# Reshaping a minibinder against a pithovirus protein

A proline sits in a loop just past the end of a β-strand, forming a nonpolar patch with nearby valine, leucine and isoleucine side chains. It belongs to the target, a putative metalloprotease from pithoviruses, of which the sequence below may be a single domain.

Target sequence: MVISDCSTDVILPQKECGDDDCCDKPTKTQVIKVKNSGNCPVFVKPARGNNIHSDCDEDKIVLRCGENTELANCSTTWYVISGRD

Starting minibinder, 71 residues: GDPFDRLTYEIEIDDGADGDVDIYVRLTDSEGVKAPITFRQPKGIDLSELLDAVEEAFEEKREELREEYLN

A model of the two together, with the target as the first chain:
């Protein structure tokens, strides 16, 4: 089973620290939904200096065919608000 | 203010031809203006650069709609 040559990485927008306004200013919070409608895996990853909040210490989200994830940032951390985590 | 303060971003990725991917981007502002935009890219999508280009295209569409509103 080989899918290595068809995968796609999606790098989330880079966020800079603005900690006094975390999650309460529209200009600093961005909501992004990513949906994979193809057959190859999509890996959603944070930009350098950012992270995705996860209980499993994985800094990526894997989307297979038909899967989606919706994320919102709080400063430099992205949180999954729906879909695949 | 900034017309992009409250954009909703929906990114859909589909298989493309010959190892490319088709990328569908849907931006919706706080007033409900929607502009679906399609790109085709090789692997490795950096949303920072992509969304900058998409927001410029969205601004052009937004100005077209404002002219209709102001008549």
């Amino acid at each position: 089973m080989v899918i290595s040559d068809c995968s796609t990485d999606v790098i989330l927008p880079q966020k800079e620290c603005g900690d006094d306004d975390c999650c309460d200013k529209p200009t600093k919070t961005q909501v992004i939904k990513v949906k994979n409608s193809g057959n190859c895996p999509v890996f959603v990853k944070p930009a350098r200096g950012n992270n995705i909040h996860s209980d499993c210490d994985e800094d990526k989200i894997v989307l297979r065919c038909g899967e989606n994830t919706e994320l919102a940032n709080c400063s430099t951390t992205w949180y999954v608000i729906s879909g695949r985590d | 203010g900034d017309p992009f303060d409250r954009l909703t971003y929906e990114i859909e990725i589909d298989d493309g031809a010959d190892g490319d991917v088709d990328i569908y981007v849907r931006l919706t502002d706080s007033e409900g203006v929607k502009a679906p935009i399609t790109f085709r890219q090789p692997k490795g999508i950096d949303l920072s650069e992509l969304l900058d280009a998409v927001e410029e295209a969205f601004e052009e569409k937004r100005e077209e709609l404002r002219e209709e509103y102001l008549n």

All structures and binding changes described here were predicted by a computational model, and none was measured.

In the starting model, the binder's first strand paired with the target backbone from Val31 to Gly38, and its fourth strand paired with target Asp9 and Ile11. Leu47, in the binder's first helix, lay against the patch around target Pro13. Each round applied substitutions to the working design, the best found up to that point.

## 1. Asp15Leu, Leu47Tyr and Leu51Asn

With Asp15Leu, Leu47Tyr and Leu51Asn, the variant greatly underperformed the starting design in silico. Binder Asp15, on the first strand, had hydrogen-bonded to target Asn39. In the helix, Leu47 had covered target Val10 through Pro13 and Ile32, with Leu51 at the fringe. The variant could not be placed reliably, so its contacts and the cause remained uncertain.

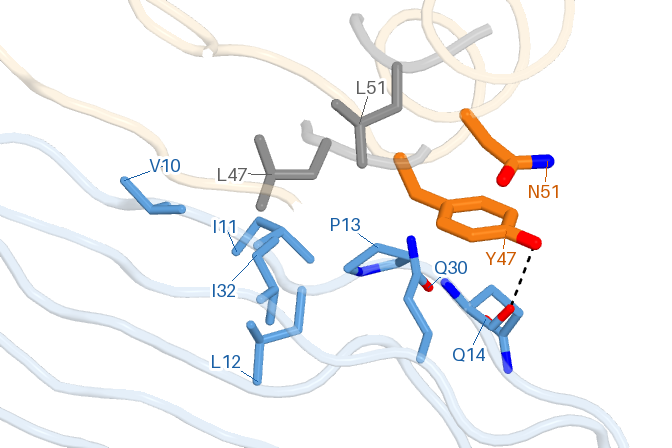
Leu47Tyr and Leu51Asn near target Val10, Pro13 and Ile32, with old side chains gray, new ones orange and target residues blue. Dashes in these pictures mark polar contacts in a single prediction; a bond that most other predictions lack is treated as absent in the text.

## 2. Asp5Phe, Tyr9Leu and Glu10Trp

The combination of Asp5Phe, Tyr9Leu and Glu10Trp was predicted to bind more weakly. On the binder's first strand, Leu9 kept the backbone pairing and the contact with target Ile32, but lost tyrosine's reach to Gln30. Binder Trp10 gained packing against target Lys33, while loop position 5 made no lasting contact. The shorter side chain at position 9 may have cost more than the tryptophan added.

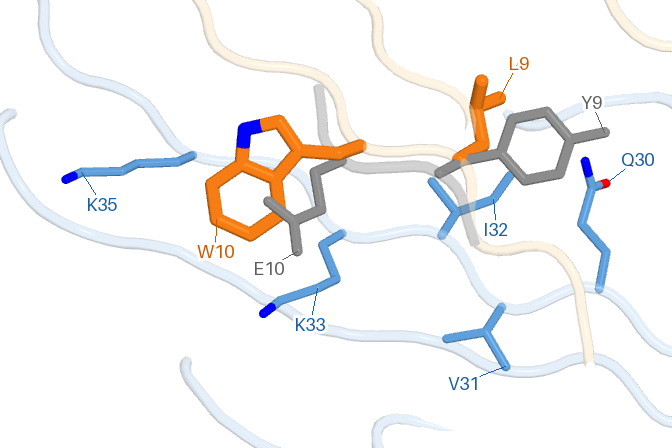
Tyr9Leu and Glu10Trp beside target Gln30, Ile32 and Lys33.

## 3. Tyr9Gly and Ile11Asp

Together, Tyr9Gly and Ile11Asp were predicted to be severely damaging. The original binder residues had paired with the backbone of target Val31, Lys33 and Lys35; the variant had no dependable binding geometry. Glycine and aspartate both form strands poorly, so they may have undermined that pairing.

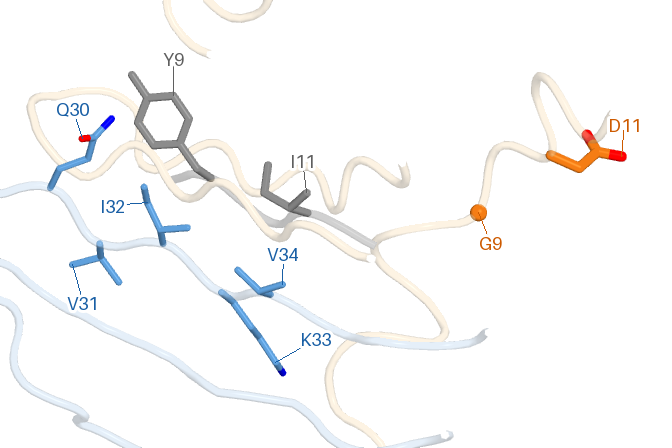
Tyr9Gly and Ile11Asp, overlaid on the earlier pose, beside target Gln30 through Val34.

## 4. Ile11Gln and Asp15His

Much weaker binding was predicted for Ile11Gln with Asp15His. Binder Ile11 had paired with target Lys33 and Lys35, and binder Asp15 had met the target loop at Gly38 and Asn39. The modelled complex was too uncertain to show which part failed, and the starting sequence remained the working design.

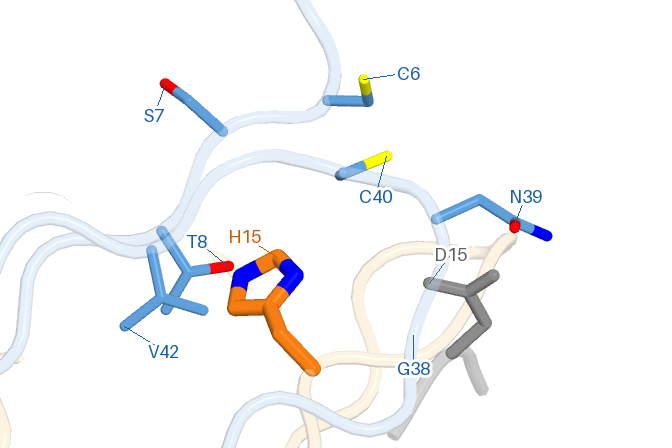
Asp15His, overlaid on the earlier pose, near target Gly38, Asn39 and Cys40.

## 5. Glu12Trp and Leu47Ile

The variant carrying Glu12Trp and Leu47Ile underperformed in silico. On the binder's first strand, Trp12 traded a hydrogen bond to target Ser37 for packing against Lys35. Binder Ile47 shifted toward target Thr8 and Val10, leaving Pro13 and the Ile11 backbone, and binder Ile45 lost much of its hold. New contacts from binder Ser48 and Glu55 evidently did not compensate. Isoleucine branches closer to the backbone than leucine, which may have spoiled the fit.

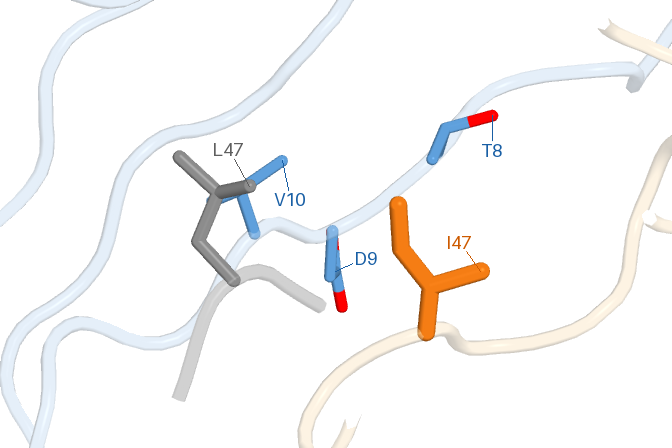
Leu47Ile near target Thr8, Asp9 and Val10, with the old binder overlaid on the new pose.

## 6. Arg6Lys and Asp14Glu

Arg6Lys and Asp14Glu were predicted to be tolerated, with essentially no change. Binder loop position 6 had no regular partner in either form, and strand position 14 still rested against target Ser37. Preserving both charge and contacts probably explained the result. Neither substitution was kept.

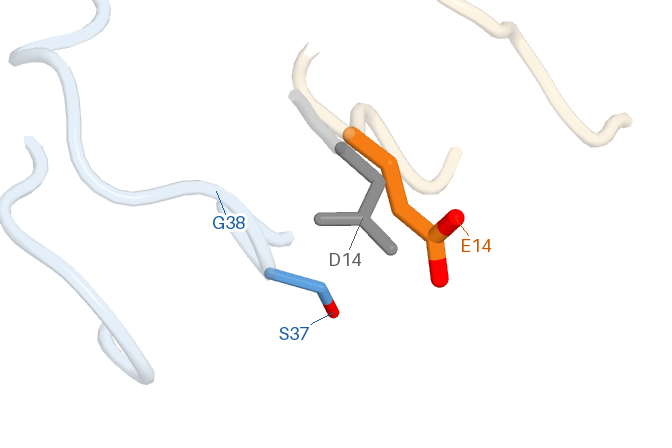
Asp14Glu beside target Ser37 and Gly38.

## 7. Lys43Arg and Gly44Arg

With Lys43Arg and Gly44Arg, the binder outperformed the working design in silico. In the loop before its fourth strand, Lys43 had reached target Asp5 and Cys6. Arg43 lay along target Cys6, Ser7 and Thr8, hydrogen-bonded to Cys6 and Thr8, and paired with the Asp9 backbone. Binder Arg44 only grazed target Asp9, and binder Asp15 lost its bond to the target Asn39 side chain.

Arginine's broad, hydrogen-donating tip plausibly suited this polar, acidic stretch, though neither substitution was tested alone. Both were carried forward.

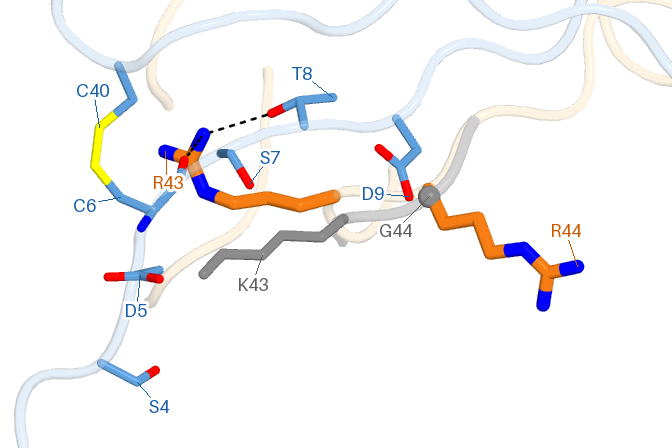
Lys43Arg and Gly44Arg along target Ser4 through Asp9.

## 8. Asp14Thr, Ile45Val and Phe58His

Tighter binding was predicted for Asp14Thr, Ile45Val and Phe58His together. On the binder's fourth strand, Val45 retained the backbone pairing and the contact with target Val10 but released Thr8. Binder Thr14 drew back from target Ser37, and helix position 58 stayed out of the interface.

Elsewhere, binder Ile11 gained target Val34 and binder Leu51 gained target Ile32, while packing against target Val31 and Lys33 lapsed. The binder may have settled more snugly on nonpolar surface, though no single substitution could be credited. All three entered the working design.

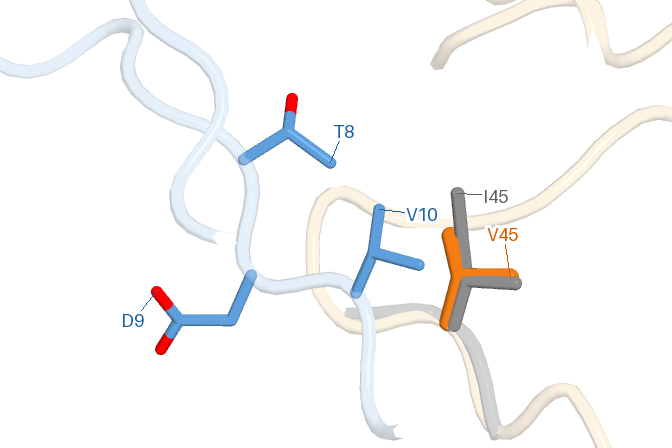
Ile45Val beside target Thr8, Asp9 and Val10.

## 9. Arg43Ser and Val45Tyr

Arg43Ser with Val45Tyr underperformed by a wide margin in silico. The short serine only skimmed the target loop that arginine had followed. Binder Tyr45 touched target Thr8 but lost Val10 and the backbone bonds to Asp9 and Ile11. A bulky ring may have pried the strands apart just as the neighboring loop lost its anchor.

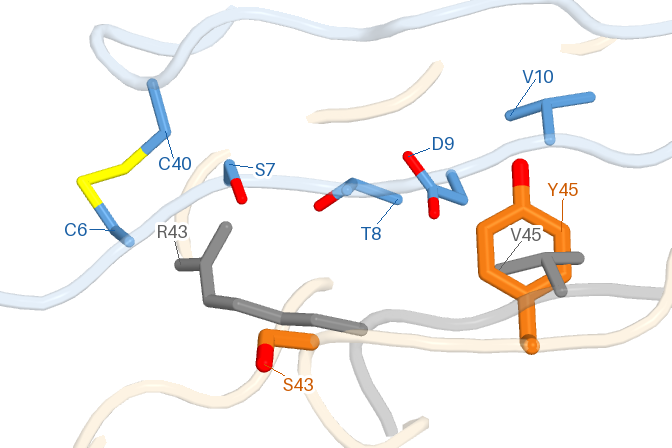
Arg43Ser and Val45Tyr near target Cys6 through Val10.

## 10. Tyr9Thr and Arg43His

The pair Tyr9Thr and Arg43His was predicted to bind far more weakly. Binder Thr9 kept its backbone bonds but no longer covered target Gln30 and Ile32. Binder His43 held target Ser7 through Asp9 without reaching Cys6, and the nonpolar contacts gained in round 8 disappeared. This suggested that strand pairing needed side-chain packing to support it.

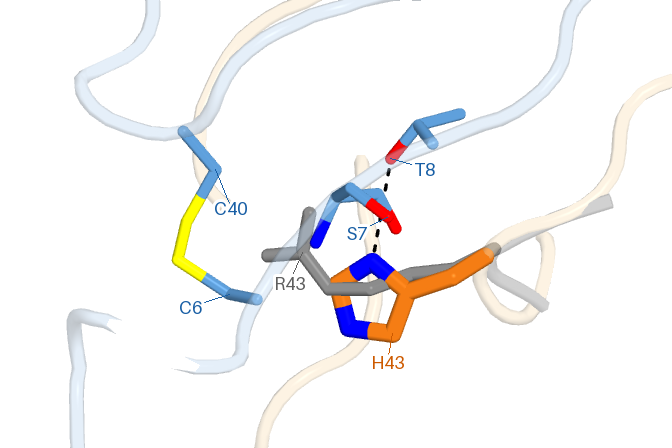
Arg43His beside target Cys6, Ser7 and Thr8.

## 11. Ile11Val and Leu51Phe

Introducing Ile11Val and Leu51Phe was predicted to be advantageous. Binder Val11 preserved the strand pairing and the contact with target Val34. In the helix, Leu51 had rested only on target Ile32, whereas Phe51 spanned Pro13, Gln30 and Ile32. Binder Ile13 also gained target Val10. A broad ring bridging separate target segments offered a likely explanation, although the smaller valine may have helped. Both substitutions were kept.

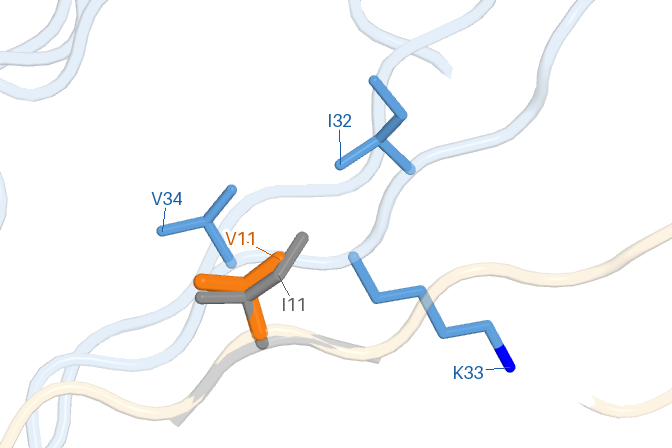
Ile11Val beside target Ile32, Lys33 and Val34.

## 12. Ile13Val and Leu47Asn

Ile13Val and Leu47Asn were predicted to be highly damaging in combination. On the binder's first strand, Val13 still met target Val42 but fell short of Val10. Binder Asn47 hydrogen-bonded to the target backbone at Asp9 and Ile11, giving up leucine's packing, and binder Arg43 and Val45 lost their pairing with target Asp9. Polar bonds were apparently a poor exchange for nonpolar coverage, even with added contacts from binder Phe51.

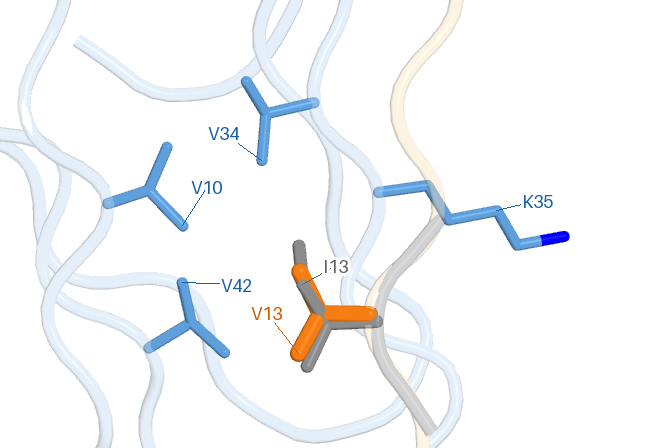
Ile13Val among target Val10, Val34 and Val42.

## 13. Tyr9Trp, Gly19His and Asp46Phe

The variant with Tyr9Trp, Gly19His and Asp46Phe roughly matched the working design in silico. Binder Trp9 reproduced tyrosine's contacts with target Gln30 and Ile32, suggesting that either ring could serve. Loop position 19 remained unengaged. Phe46, on the fourth strand, gained target Ile11, and binder Ser48 gained target Pro13. These extra contacts brought no predicted benefit, and the variant was set aside.

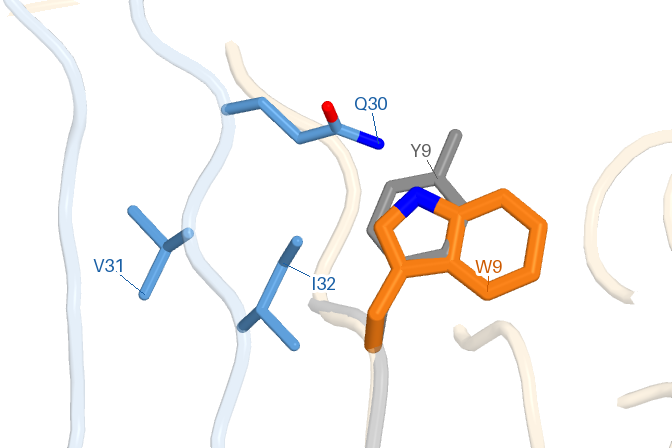
Tyr9Trp beside target Gln30, Val31 and Ile32.

## 14. Glu12His and Ser48Ala

Predicted binding hardly moved with Glu12His and Ser48Ala. Binder His12 left target Ser37 to lean on Lys35. In the helix, Ala48 lost serine's hydrogen bond to the target Gln14 backbone and rested on Pro13 instead. Either those polar bonds contributed little or the new packing offset their loss. Neither substitution was adopted.

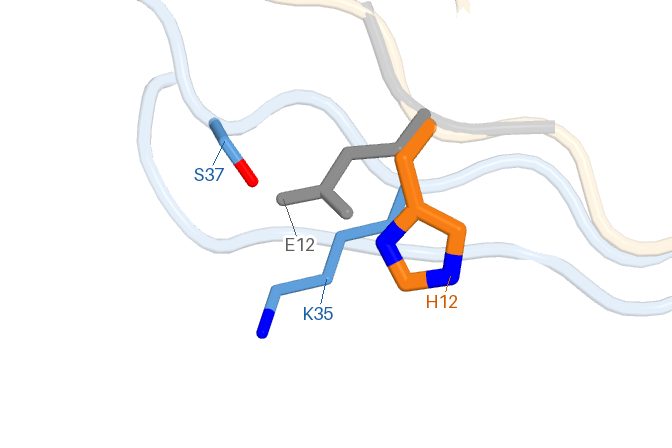
Glu12His near target Lys35 and Ser37.

## 15. Val11Ile, Thr14Asp and Arg44Gly

Restoring starting residues through Val11Ile, Thr14Asp and Arg44Gly was predicted to weaken binding. Binder Ile11 lost target Val34, while binder Asp14 regained target Ser37. Gly44 formed a backbone bond to target Thr8, and its neighbor Arg43 reached target Asp5 but stopped pairing with Asp9. Arg44 may therefore have helped indirectly, holding the strand more firmly than flexible glycine, though the three effects could not be separated.

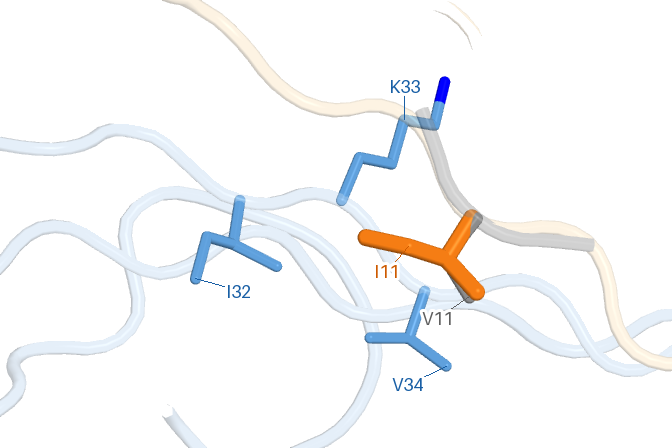
Val11Ile near target Ile32, Lys33 and Val34.

## 16. Val11Ile, Glu49Pro and Phe51Val

The set Val11Ile, Glu49Pro and Phe51Val underperformed in silico. Binder Ile11 kept target Val34 this time, but the small Val51 scarcely reached target Pro13, Gln30 and Ile32. Binder position 49 had no stable partner before or after. Lost ring packing, a helix strained by proline, or both could have been responsible.

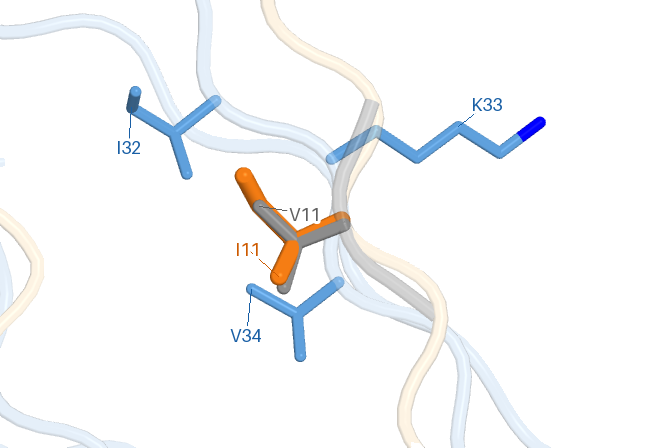
Val11Ile alongside target Ile32 through Val34.

## 17. Val11Trp and Ile13Thr

With Val11Trp and Ile13Thr, the design was predicted to bind much more weakly. Binder Trp11 retained valine's contacts, but nearby Tyr9 came off target Gln30 and Ile32, perhaps crowded by the large ring. Binder Thr13 added a hydrogen bond to the target Lys35 backbone while losing Val10, Val42 and the pairing with Gly38. Its small, polar side chain probably suited those valines poorly.

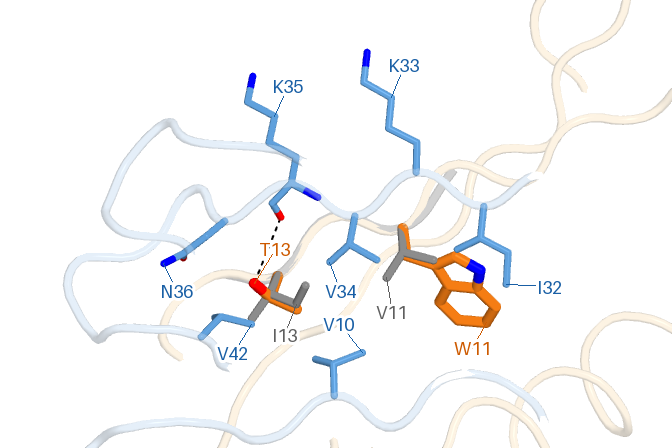
Ile13Thr and Val11Trp among target Val10, Val34, Lys35 and Val42.

## 18. Asp5Tyr, Val11Ile and Phe51Val

Asp5Tyr, Val11Ile and Phe51Val were predicted to be tolerated, without a net gain. In the binder loop, Tyr5 exchanged aspartate's salt bridge with target Lys28 for a backbone bond to Thr29. Binder Ile11 lost target Val34, and Val51 again made only glancing contact. Since this variant shared two substitutions with round 16, either Tyr5 compensated for them or Pro49 had caused much of that earlier decline. The working design was retained.

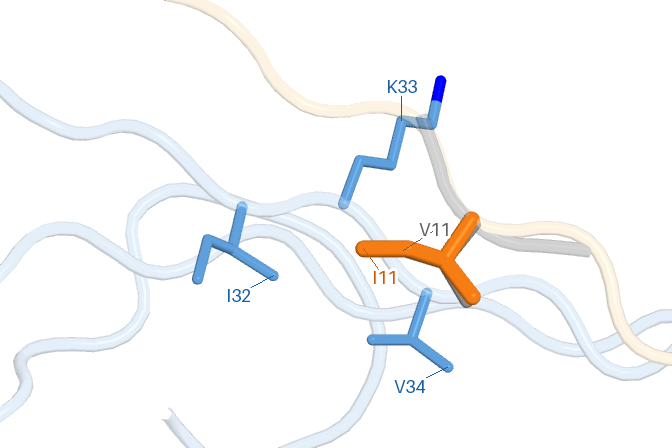
Val11Ile next to target Ile32, Lys33 and Val34.

## The final design

The best design came from round 11 and carried Ile11Val, Asp14Thr, Lys43Arg, Gly44Arg, Ile45Val, Leu51Phe and Phe58His. It far outperformed the start in silico, with a confidently modelled interface.

Final sequence: GDPFDRLTYEVEITDGADGDVDIYVRLTDSEGVKAPITFRQPRRVDLSELFDAVEEAHEEKREELREEYLN

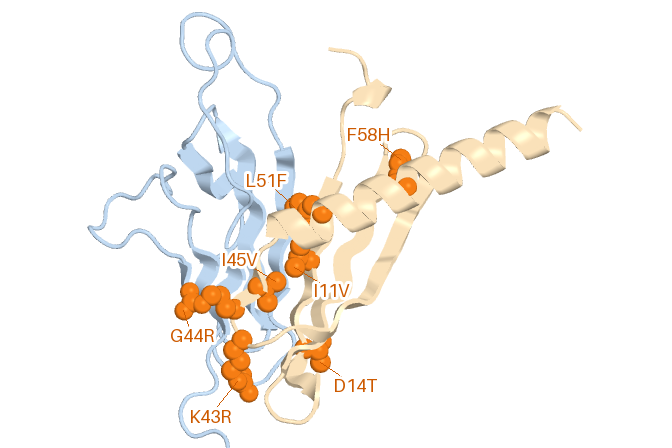
The whole final complex, with the target pale blue, the binder pale orange and side chains that differ from the start as orange spheres.

## What this target wants from a binder

The predictions favored pairing with two target strands, through binder positions 9, 11 and 13 on one side and 43, 45 and 47 on the other. On the binder's first strand, they favored an aromatic ring at 9 over target Gln30 and Ile32, valine or isoleucine at 11 beside target Val34, and isoleucine at 13 against target Val10 and Val42.

On the other side, they favored arginines at 43 and 44 by the target's polar loop, compact valine at 45, and leucine at 47 across target Val10 through Pro13. Phenylalanine at 51 bridged target Pro13 and Ile32, although it was replaceable in one combination. Binder positions 6, 12, 14, 19, 46 and 48 allowed some variation.

Designs fared poorly in the predictions when they included smaller side chains at 9 or 43, polar or bulky ones at 11, shorter ones at 13, a ring at 45, proline in the helix, or replacements for Asp15 or Leu47. Because substitutions always came in groups, these preferences remain inferences from the computed patterns.